User: The target is the Mrr-like N-terminal domain-containing restriction system protein from Alphaproteobacteria: MKREDFKKPVVDAIRLNGGRATIVQIAKYIWDNYETDIRAAGDVLYTWQYEMRWAGQALVDEGKISKTGRGVGVWHFPS

The starting design is a 77-residue minibinder: MNFTLEEMKEMLKKQIEAAAKEESAKDVIDFVEDQLEFYAELLKNSVSEEEFAKFADEIVDILKKILKENGKDDYLQ

In silico complex, binder last:
């Protein structure tokens, strides 16, 4: 898995949580569904949570999701 | 997710290294704060407050070292 490959799982996690998900919920979803792919991806095994957050910010910049809250917050679809 | 504290420390170190190459010191520090809150919630029933505080102190030391190595230690004043 490459950095850009995390965008779809992030969107899927948000959708599965009803259009909003905490960062903990998103991270658990990605690990639960992509563990084999992440373990096979070399250095991504160590950095996937950073890559997930990078993908989240890219989705915000593209207008596809928004973030609410400080620190550990909620990622959600725009109104 | 079933990682030891040592594995989590190594993972977070690698994440800080990756972030420090492309982000400001403030953004790296904010990322680390977010990750410490994440691990605090994840581990609240598995690790004592003392053990987590030690882990967090080690991460802060790693963060300072990596920021210095990347020429971003002006925020550490």
């Amino acid at each position: 898995m490459k950095r850009e490959d995390f965008k779809k799982p992030v969107v899927d996690a948000i959708r599965l949580n009803g259009g909003r998900a905490t960062i903990v919920q998103i991270a658990k979803y990605i690990w639960d569904n992509y563990e084999t792919d992440i373990r096979a991806a070399g250095d991504v095994l160590y950095t996937w949570q950073y890559e997930m957050r990078w993908a989240g910010q890219a989705l915000v910049d593209e207008g596809k999701i928004s973030k609410t809250g400080r620190g550990v917050g909620v990622w959600h679809f725009p109104s | 997710m079933n990682f030891t504290l040592e594995e989590m420390k190594e993972m977070l170190k690698k994440q800080i290294e990756a972030a420090a190459k492309e982000e400001s010191a403030k953004d790296v520090i904010d990322f680390v704060e977010d990750q410490l809150e994440f691990y605090a919630e994840l581990l609240k029933n598995s690790v004592s407050e003392e053990e987590f505080a030690k882990f967090a102190d080690e991460i802060v030391d790693i963060l300072k070292k990596i920021l210095k190595e990347n020429g971003k230690d002006d925020y550490l004043q």

Where do they meet?

Model: The binder's first helix lies along target Tyr46, Thr47 and Tyr50 and reaches Arg3. Its second helix faces target Val24, Ala27, Gln49, Arg53 and the Gly71 loop, while its N-terminal loop rests on Trp31 and Trp48. All structures and binding effects here are computed, not measured. Each design is compared with the reference, the best design so far.

User: What do E37T and F38Y do in the second helix?

Model: The design is level by the score, so neither is kept. Thr37 touches target Gly71 as glutamate does. Tyr38 retains target Val24 and Gln49 but trades Ala27 for Ile23.

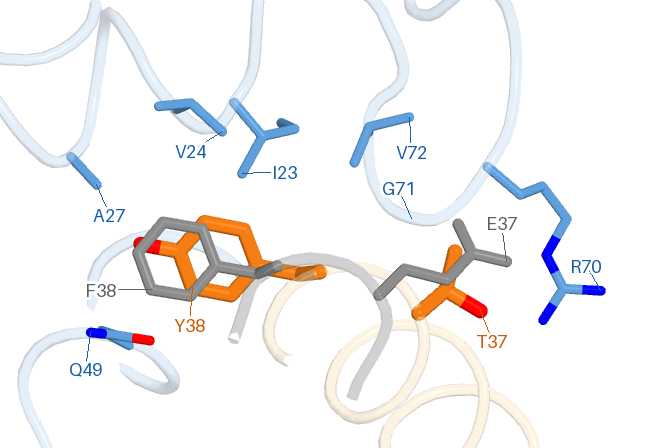
E37T and F38Y near target Ile23, Val24 and Gly71, with old side chains gray, new ones orange and target residues blue. Only one of the repeated predictions is pictured each time, with dashes for its possible hydrogen bonds; the discussion ignores those that don't recur across predictions.

User: And Q35T, in the same helix?

Model: This is expected to be a weaker binder. Binder Gln35 hydrogen-bonds to target Gln49 and Arg53. The variant cannot be placed reliably, but threonine is probably too short to reach them.

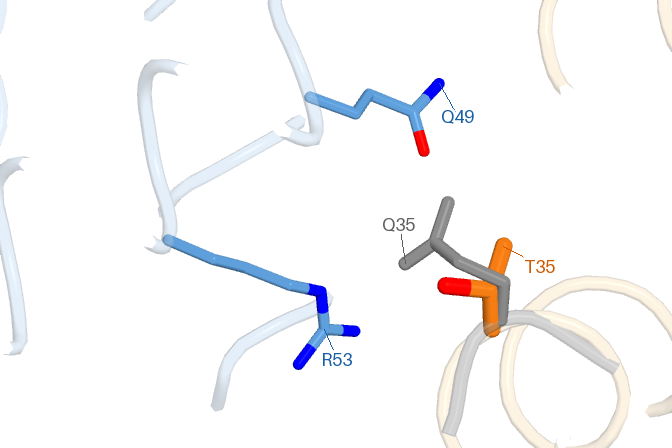
Q35T, overlaid on the reference pose, beside target Gln49 and Arg53.

User: What about F38W?

Model: It is inferior by the score. Binder Phe38 fits against target Val24, Ala27 and Gln49. The larger indole may crowd that patch, though its placement is uncertain.

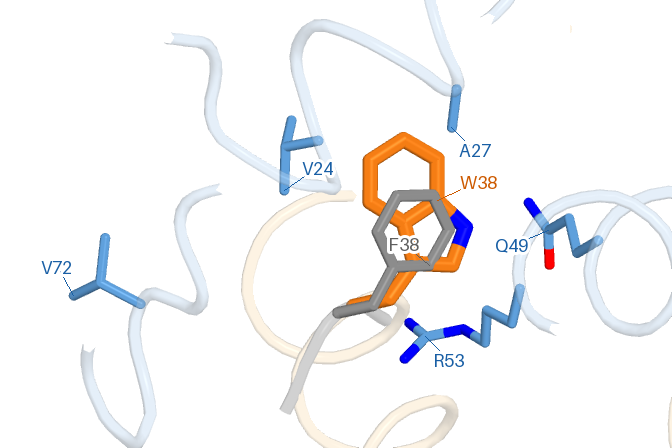
F38W among target Val24, Ala27 and Gln49.

User: How do F3V and K14L fare together?

Model: A weaker binder is expected, with no dependable pose. In the reference, loop residue Phe3 rests on target Trp31, and first-helix Lys14 on target Tyr46. Either substitution could be responsible.

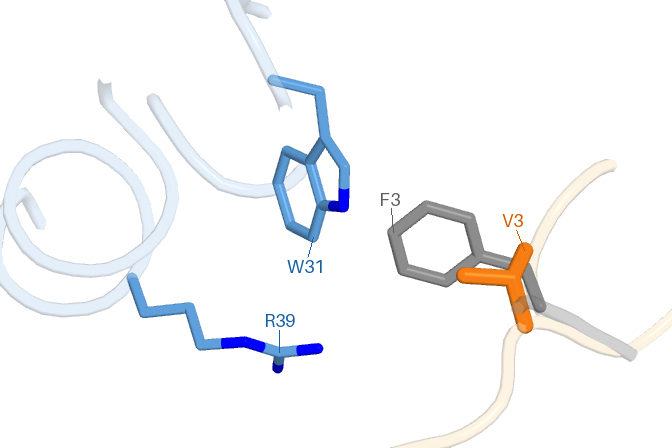
F3V, overlaid on the reference pose, near target Trp31 and Arg39.

User: And K14E with E22Q?

Model: The pair is inferior by the score, and its geometry is unresolved. Binder Glu22, in the first helix, forms a salt bridge with target Arg3 and both hydrogen-bonds to and lies against Tyr50. Neutralizing it may hurt, as may reversing the charge beside target Tyr46.

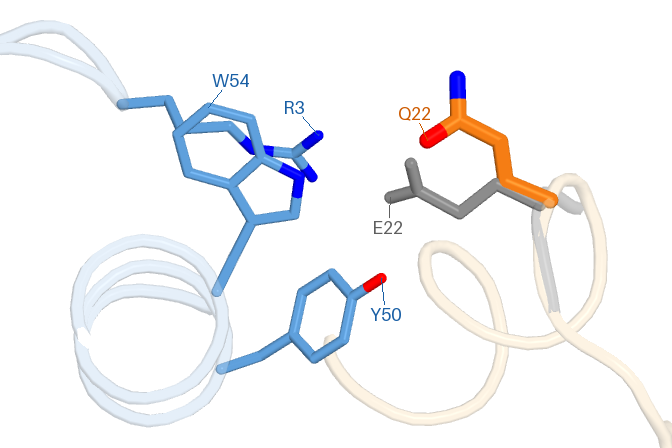
E22Q, overlaid on the reference pose, beside target Arg3 and Tyr50.

User: What happens with E22W and Q35Y?

Model: This design is expected to bind more weakly. Bulky rings replace the polar partners of target Arg3, Tyr50, Gln49 and Arg53. No trustworthy arrangement emerges, and the two effects cannot be separated.

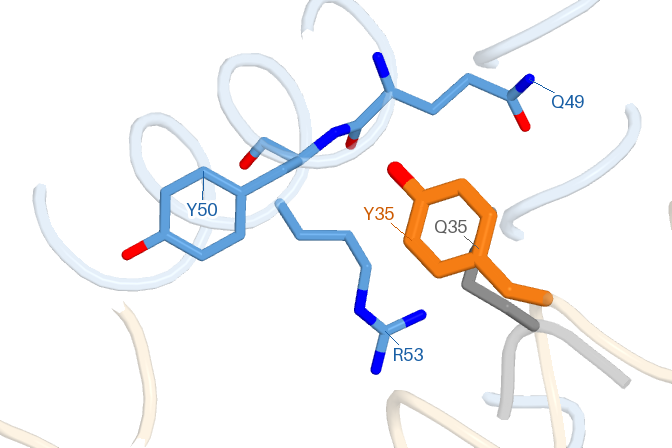
Q35Y beside target Gln49, Tyr50 and Arg53.

User: What about E22Y alone?

Model: By the score, it is inferior. Its contacts are uncertain, but neutral tyrosine cannot reproduce the salt bridge to target Arg3, which suggests that the charge matters.

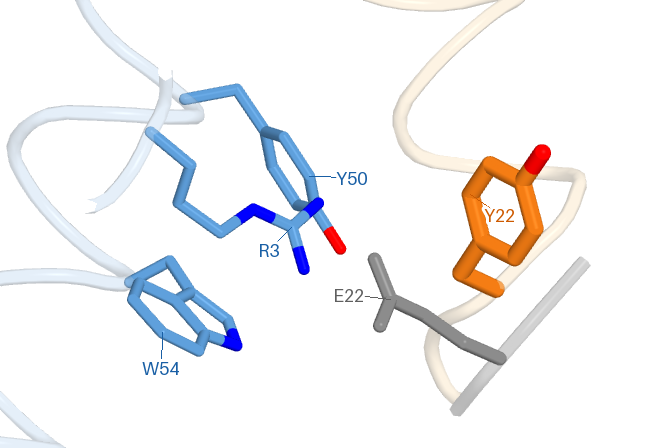
E22Y near target Arg3, Tyr50 and Trp54.

User: And M11I with E23I?

Model: The result is expected to be a weaker binder, and it has no reliable pose. First-helix Met11 touches target Tyr46, while Glu23, in the following loop, hydrogen-bonds to target Tyr50. Isoleucine is less flexible than the former and lacks the latter's polar group; either could matter.

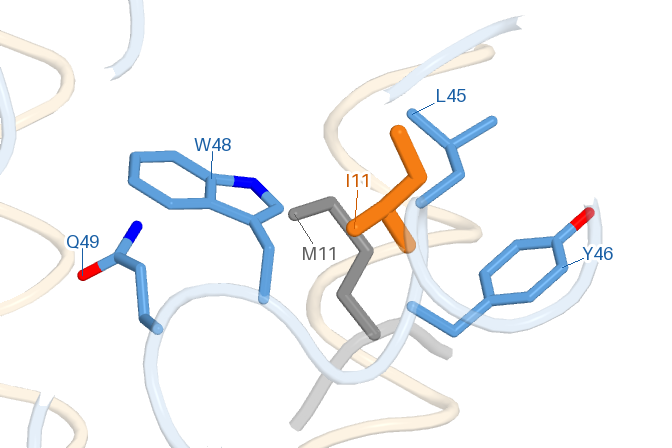
M11I near target Leu45, Tyr46 and Trp48.

User: What does A19L do in the first helix?

Model: It roughly ties by the score, so Ala19 stays. Leucine keeps alanine's contact with target Tyr50 and adds Thr47. Other contacts come and go, including the loss of binder Met11 against target Tyr46, so the changes may cancel.

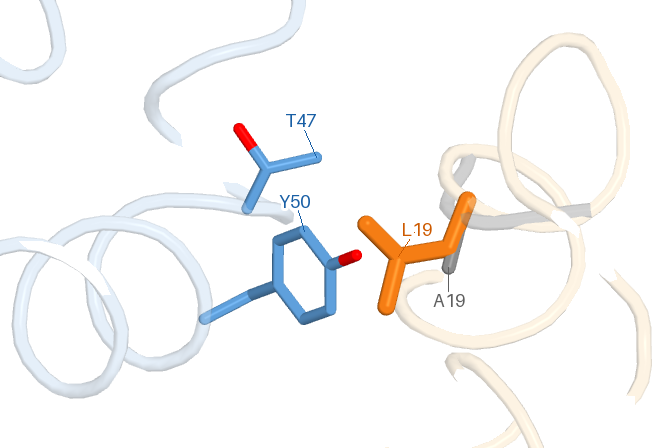
A19L beside target Thr47 and Tyr50, with the old binder overlaid on the new pose.

User: And A19Y with E23Y?

Model: That design is inferior by the score. Both original residues meet target Tyr50. The added rings might crowd it or disrupt the hydrogen bond from binder Glu23, but the model is too uncertain to tell.

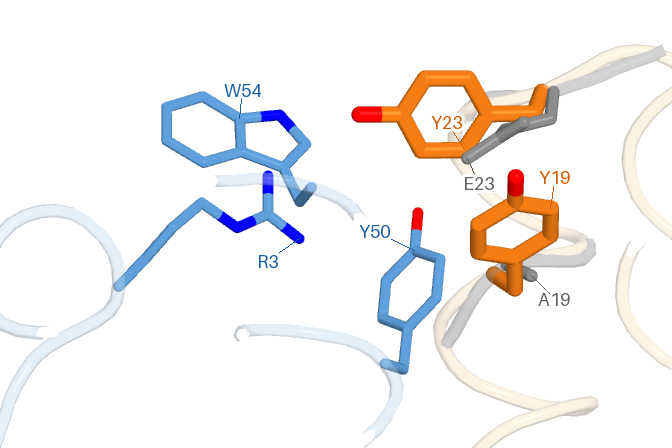
A19Y and E23Y, overlaid on the reference pose, near target Tyr50 and Trp54.

User: What about E37A?

Model: It is expected to be a much stronger binder and becomes the reference. Alanine touches target Gly71 just as glutamate does, so that contact does not explain the gain. A small, helix-favoring side chain may suit this close approach; threonine, which brings no gain alongside F38Y, is also uncharged but favors helices less.

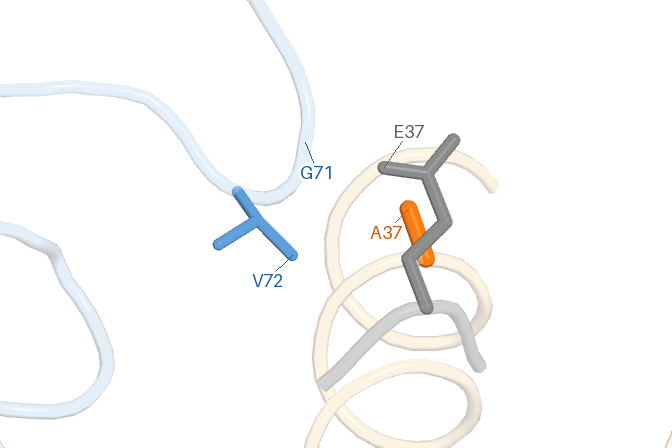
E37A beside target Gly71 and Val72.

User: How do Q15M and A18V fare in the first helix?

Model: Together they are far superior by the score, and both join the reference. Gln15 hydrogen-bonds to the backbone of target Tyr46 and touches Thr47 and Tyr50. Met15 gives up that bond but lies across target Thr47, Gln49 and Tyr50. Val18, like alanine, meets target Tyr50, and binder Glu22 and Glu23 gain packing against that ring. Better burial of it plausibly outweighs losses elsewhere, including binder Asp30's salt bridge to target Arg70. Neither substitution can be credited alone.

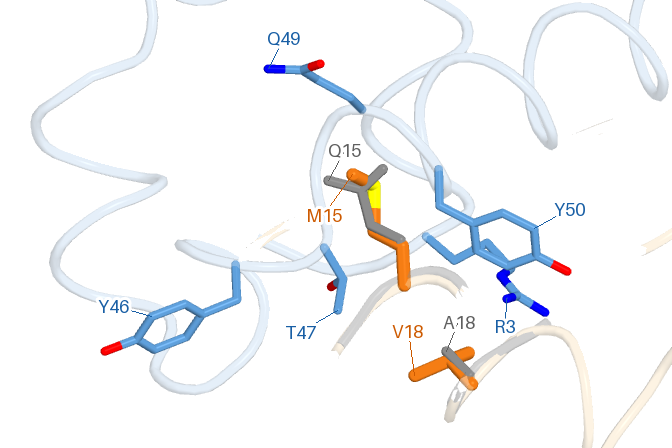
Q15M and A18V around target Tyr46, Thr47, Gln49 and Tyr50.

User: What does V18W do?

Model: A much weaker binder is expected. Valine sits against target Tyr50, where tryptophan is probably too large, although no credible pose is available to confirm a clash.

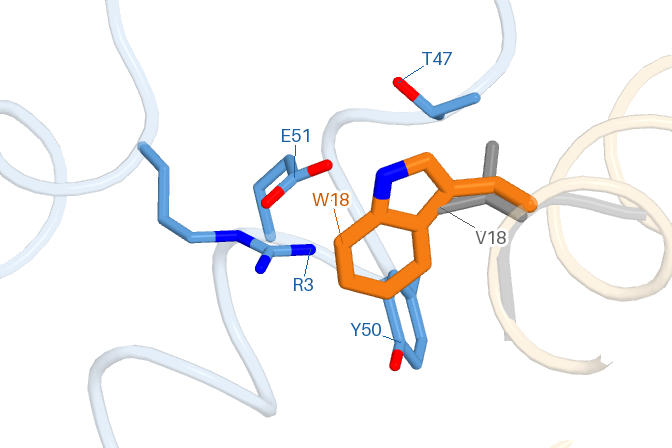
V18W, overlaid on the reference pose, near target Thr47, Tyr50 and Glu51.

User: And F3M?

Model: It is far inferior by the score and cannot be positioned with confidence. Binder Phe3 leans on target Trp31. This result suggests that an aromatic ring matters there, consistent with the design containing F3V.

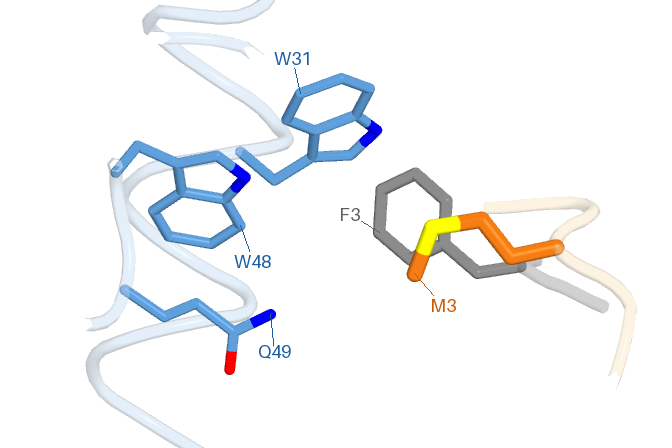
F3M near target Trp31 and Trp48.

User: What about E23Q?

Model: This is expected to be a stronger binder, and Gln23 is carried forward. The loop residue keeps its hydrogen bond to target Tyr50 but no longer presses against the ring. Shedding charge while staying polar may help; the contacts alone do not explain it.

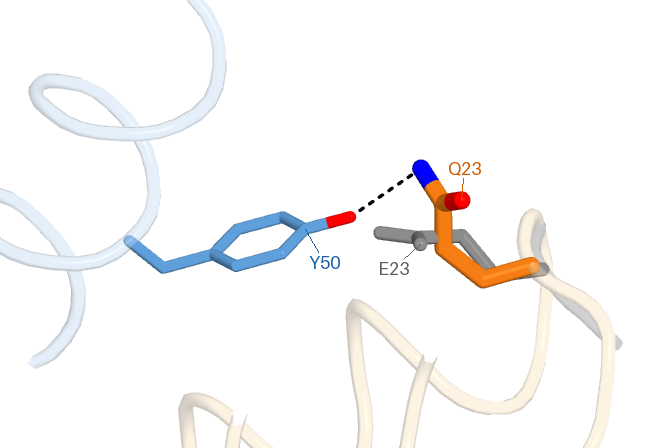
E23Q beside target Tyr50.

User: How does K14A fare?

Model: Predicted binding is about unchanged, and Lys14 stays. Lysine lies along target Tyr46, whereas alanine only grazes Tyr46 and Thr47, so that packing seems dispensable.

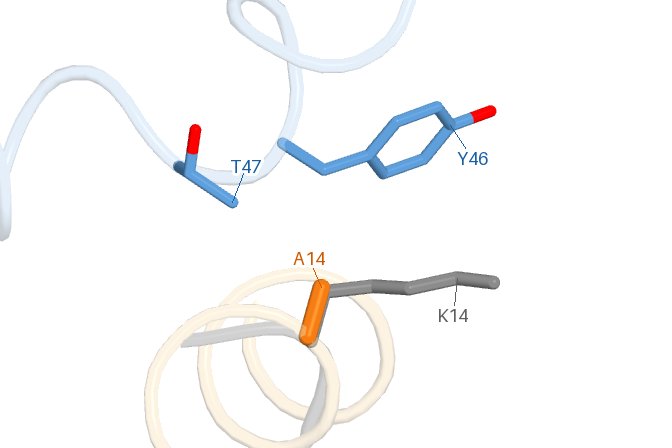
K14A near target Tyr46 and Thr47.

User: And D30Q, in the second helix?

Model: It is comparable by the score and is not adopted. Asp30 has a backbone-mediated hydrogen bond with target Arg70, while Gln30 finds no lasting partner. Binder Asp34 also loses its hold on target Arg70 and Gly71, suggesting that these contacts contribute little.

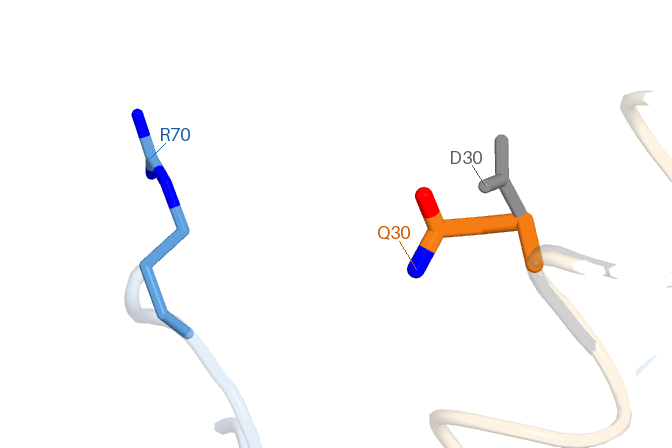
D30Q near target Arg70.

User: What happens with E22A?

Model: The design is expected to be a far weaker binder. Alanine loses the salt bridge to target Arg3, along with the hydrogen bond and packing at Tyr50. New contacts from binder Gln23 to target Trp54 and binder Glu41 to target Val24 apparently cannot compensate.

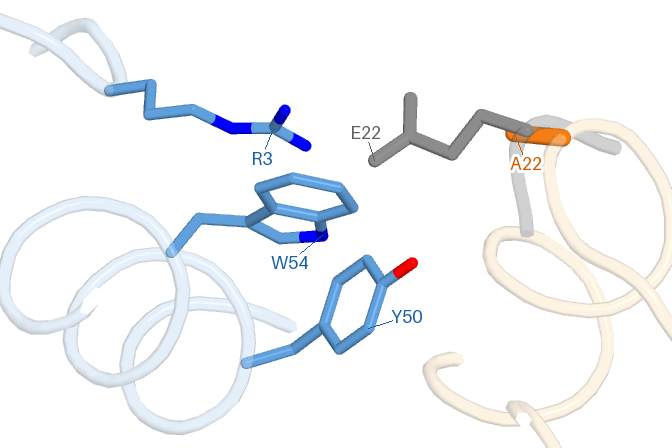
E22A near target Arg3, Tyr50 and Trp54.

User: And E10A with K72Q?

Model: They make little difference by the score, so the reference stands. First-helix position 10 touches target Tyr46 with either side chain, and loop position 72 has no persistent contact either way. Binder Lys14 gains a salt bridge to target Asp43 and contact with Thr47, without evident benefit.

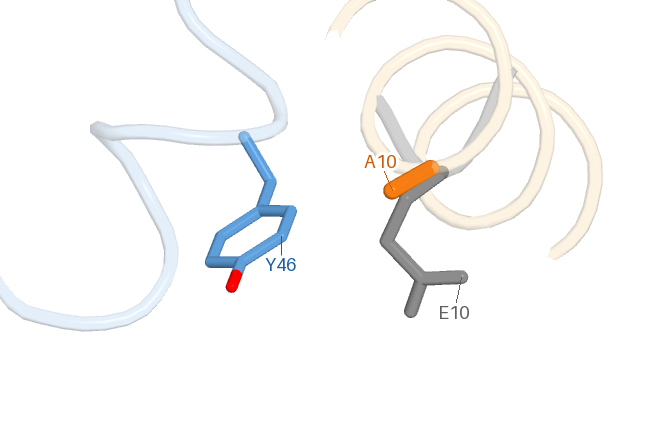
E10A beside target Tyr46.

User: Which design is best overall?

Model: The one carrying Q15M, A18V, E23Q and E37A, which has a confidently modelled interface and is expected to be a much stronger binder than the start: MNFTLEEMKEMLKKMIEVAAKEQSAKDVIDFVEDQLAFYAELLKNSVSEEEFAKFADEIVDILKKILKENGKDDYLQ

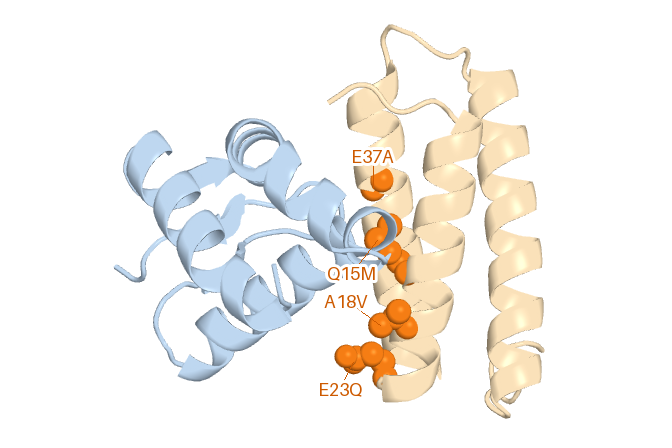
The final complex, with the target pale blue, the binder pale orange and the substituted side chains as orange spheres.

User: What does this target want from a binder?

Model: The predictions favor surrounding target Tyr50 with nonpolar side chains of moderate size, namely binder Met15 and Val18 alongside Ala19 and Phe31. Polar partners complete that site: a negatively charged Glu22 reaching target Arg3, and a neutral, hydrogen-bonding Gln23.

Elsewhere on the binder, they favor Phe3 against target Trp31, a long polar Gln35 for target Gln49 and Arg53, a small Ala37 by target Gly71, and a single aromatic ring at position 38 against target Val24. Binder positions 10, 14 and 30 appear more tolerant.

They disfavor tryptophan at binder positions 18 and 38, shortening Gln35 to threonine, removing the ring of Phe3, and every replacement tried for Glu22.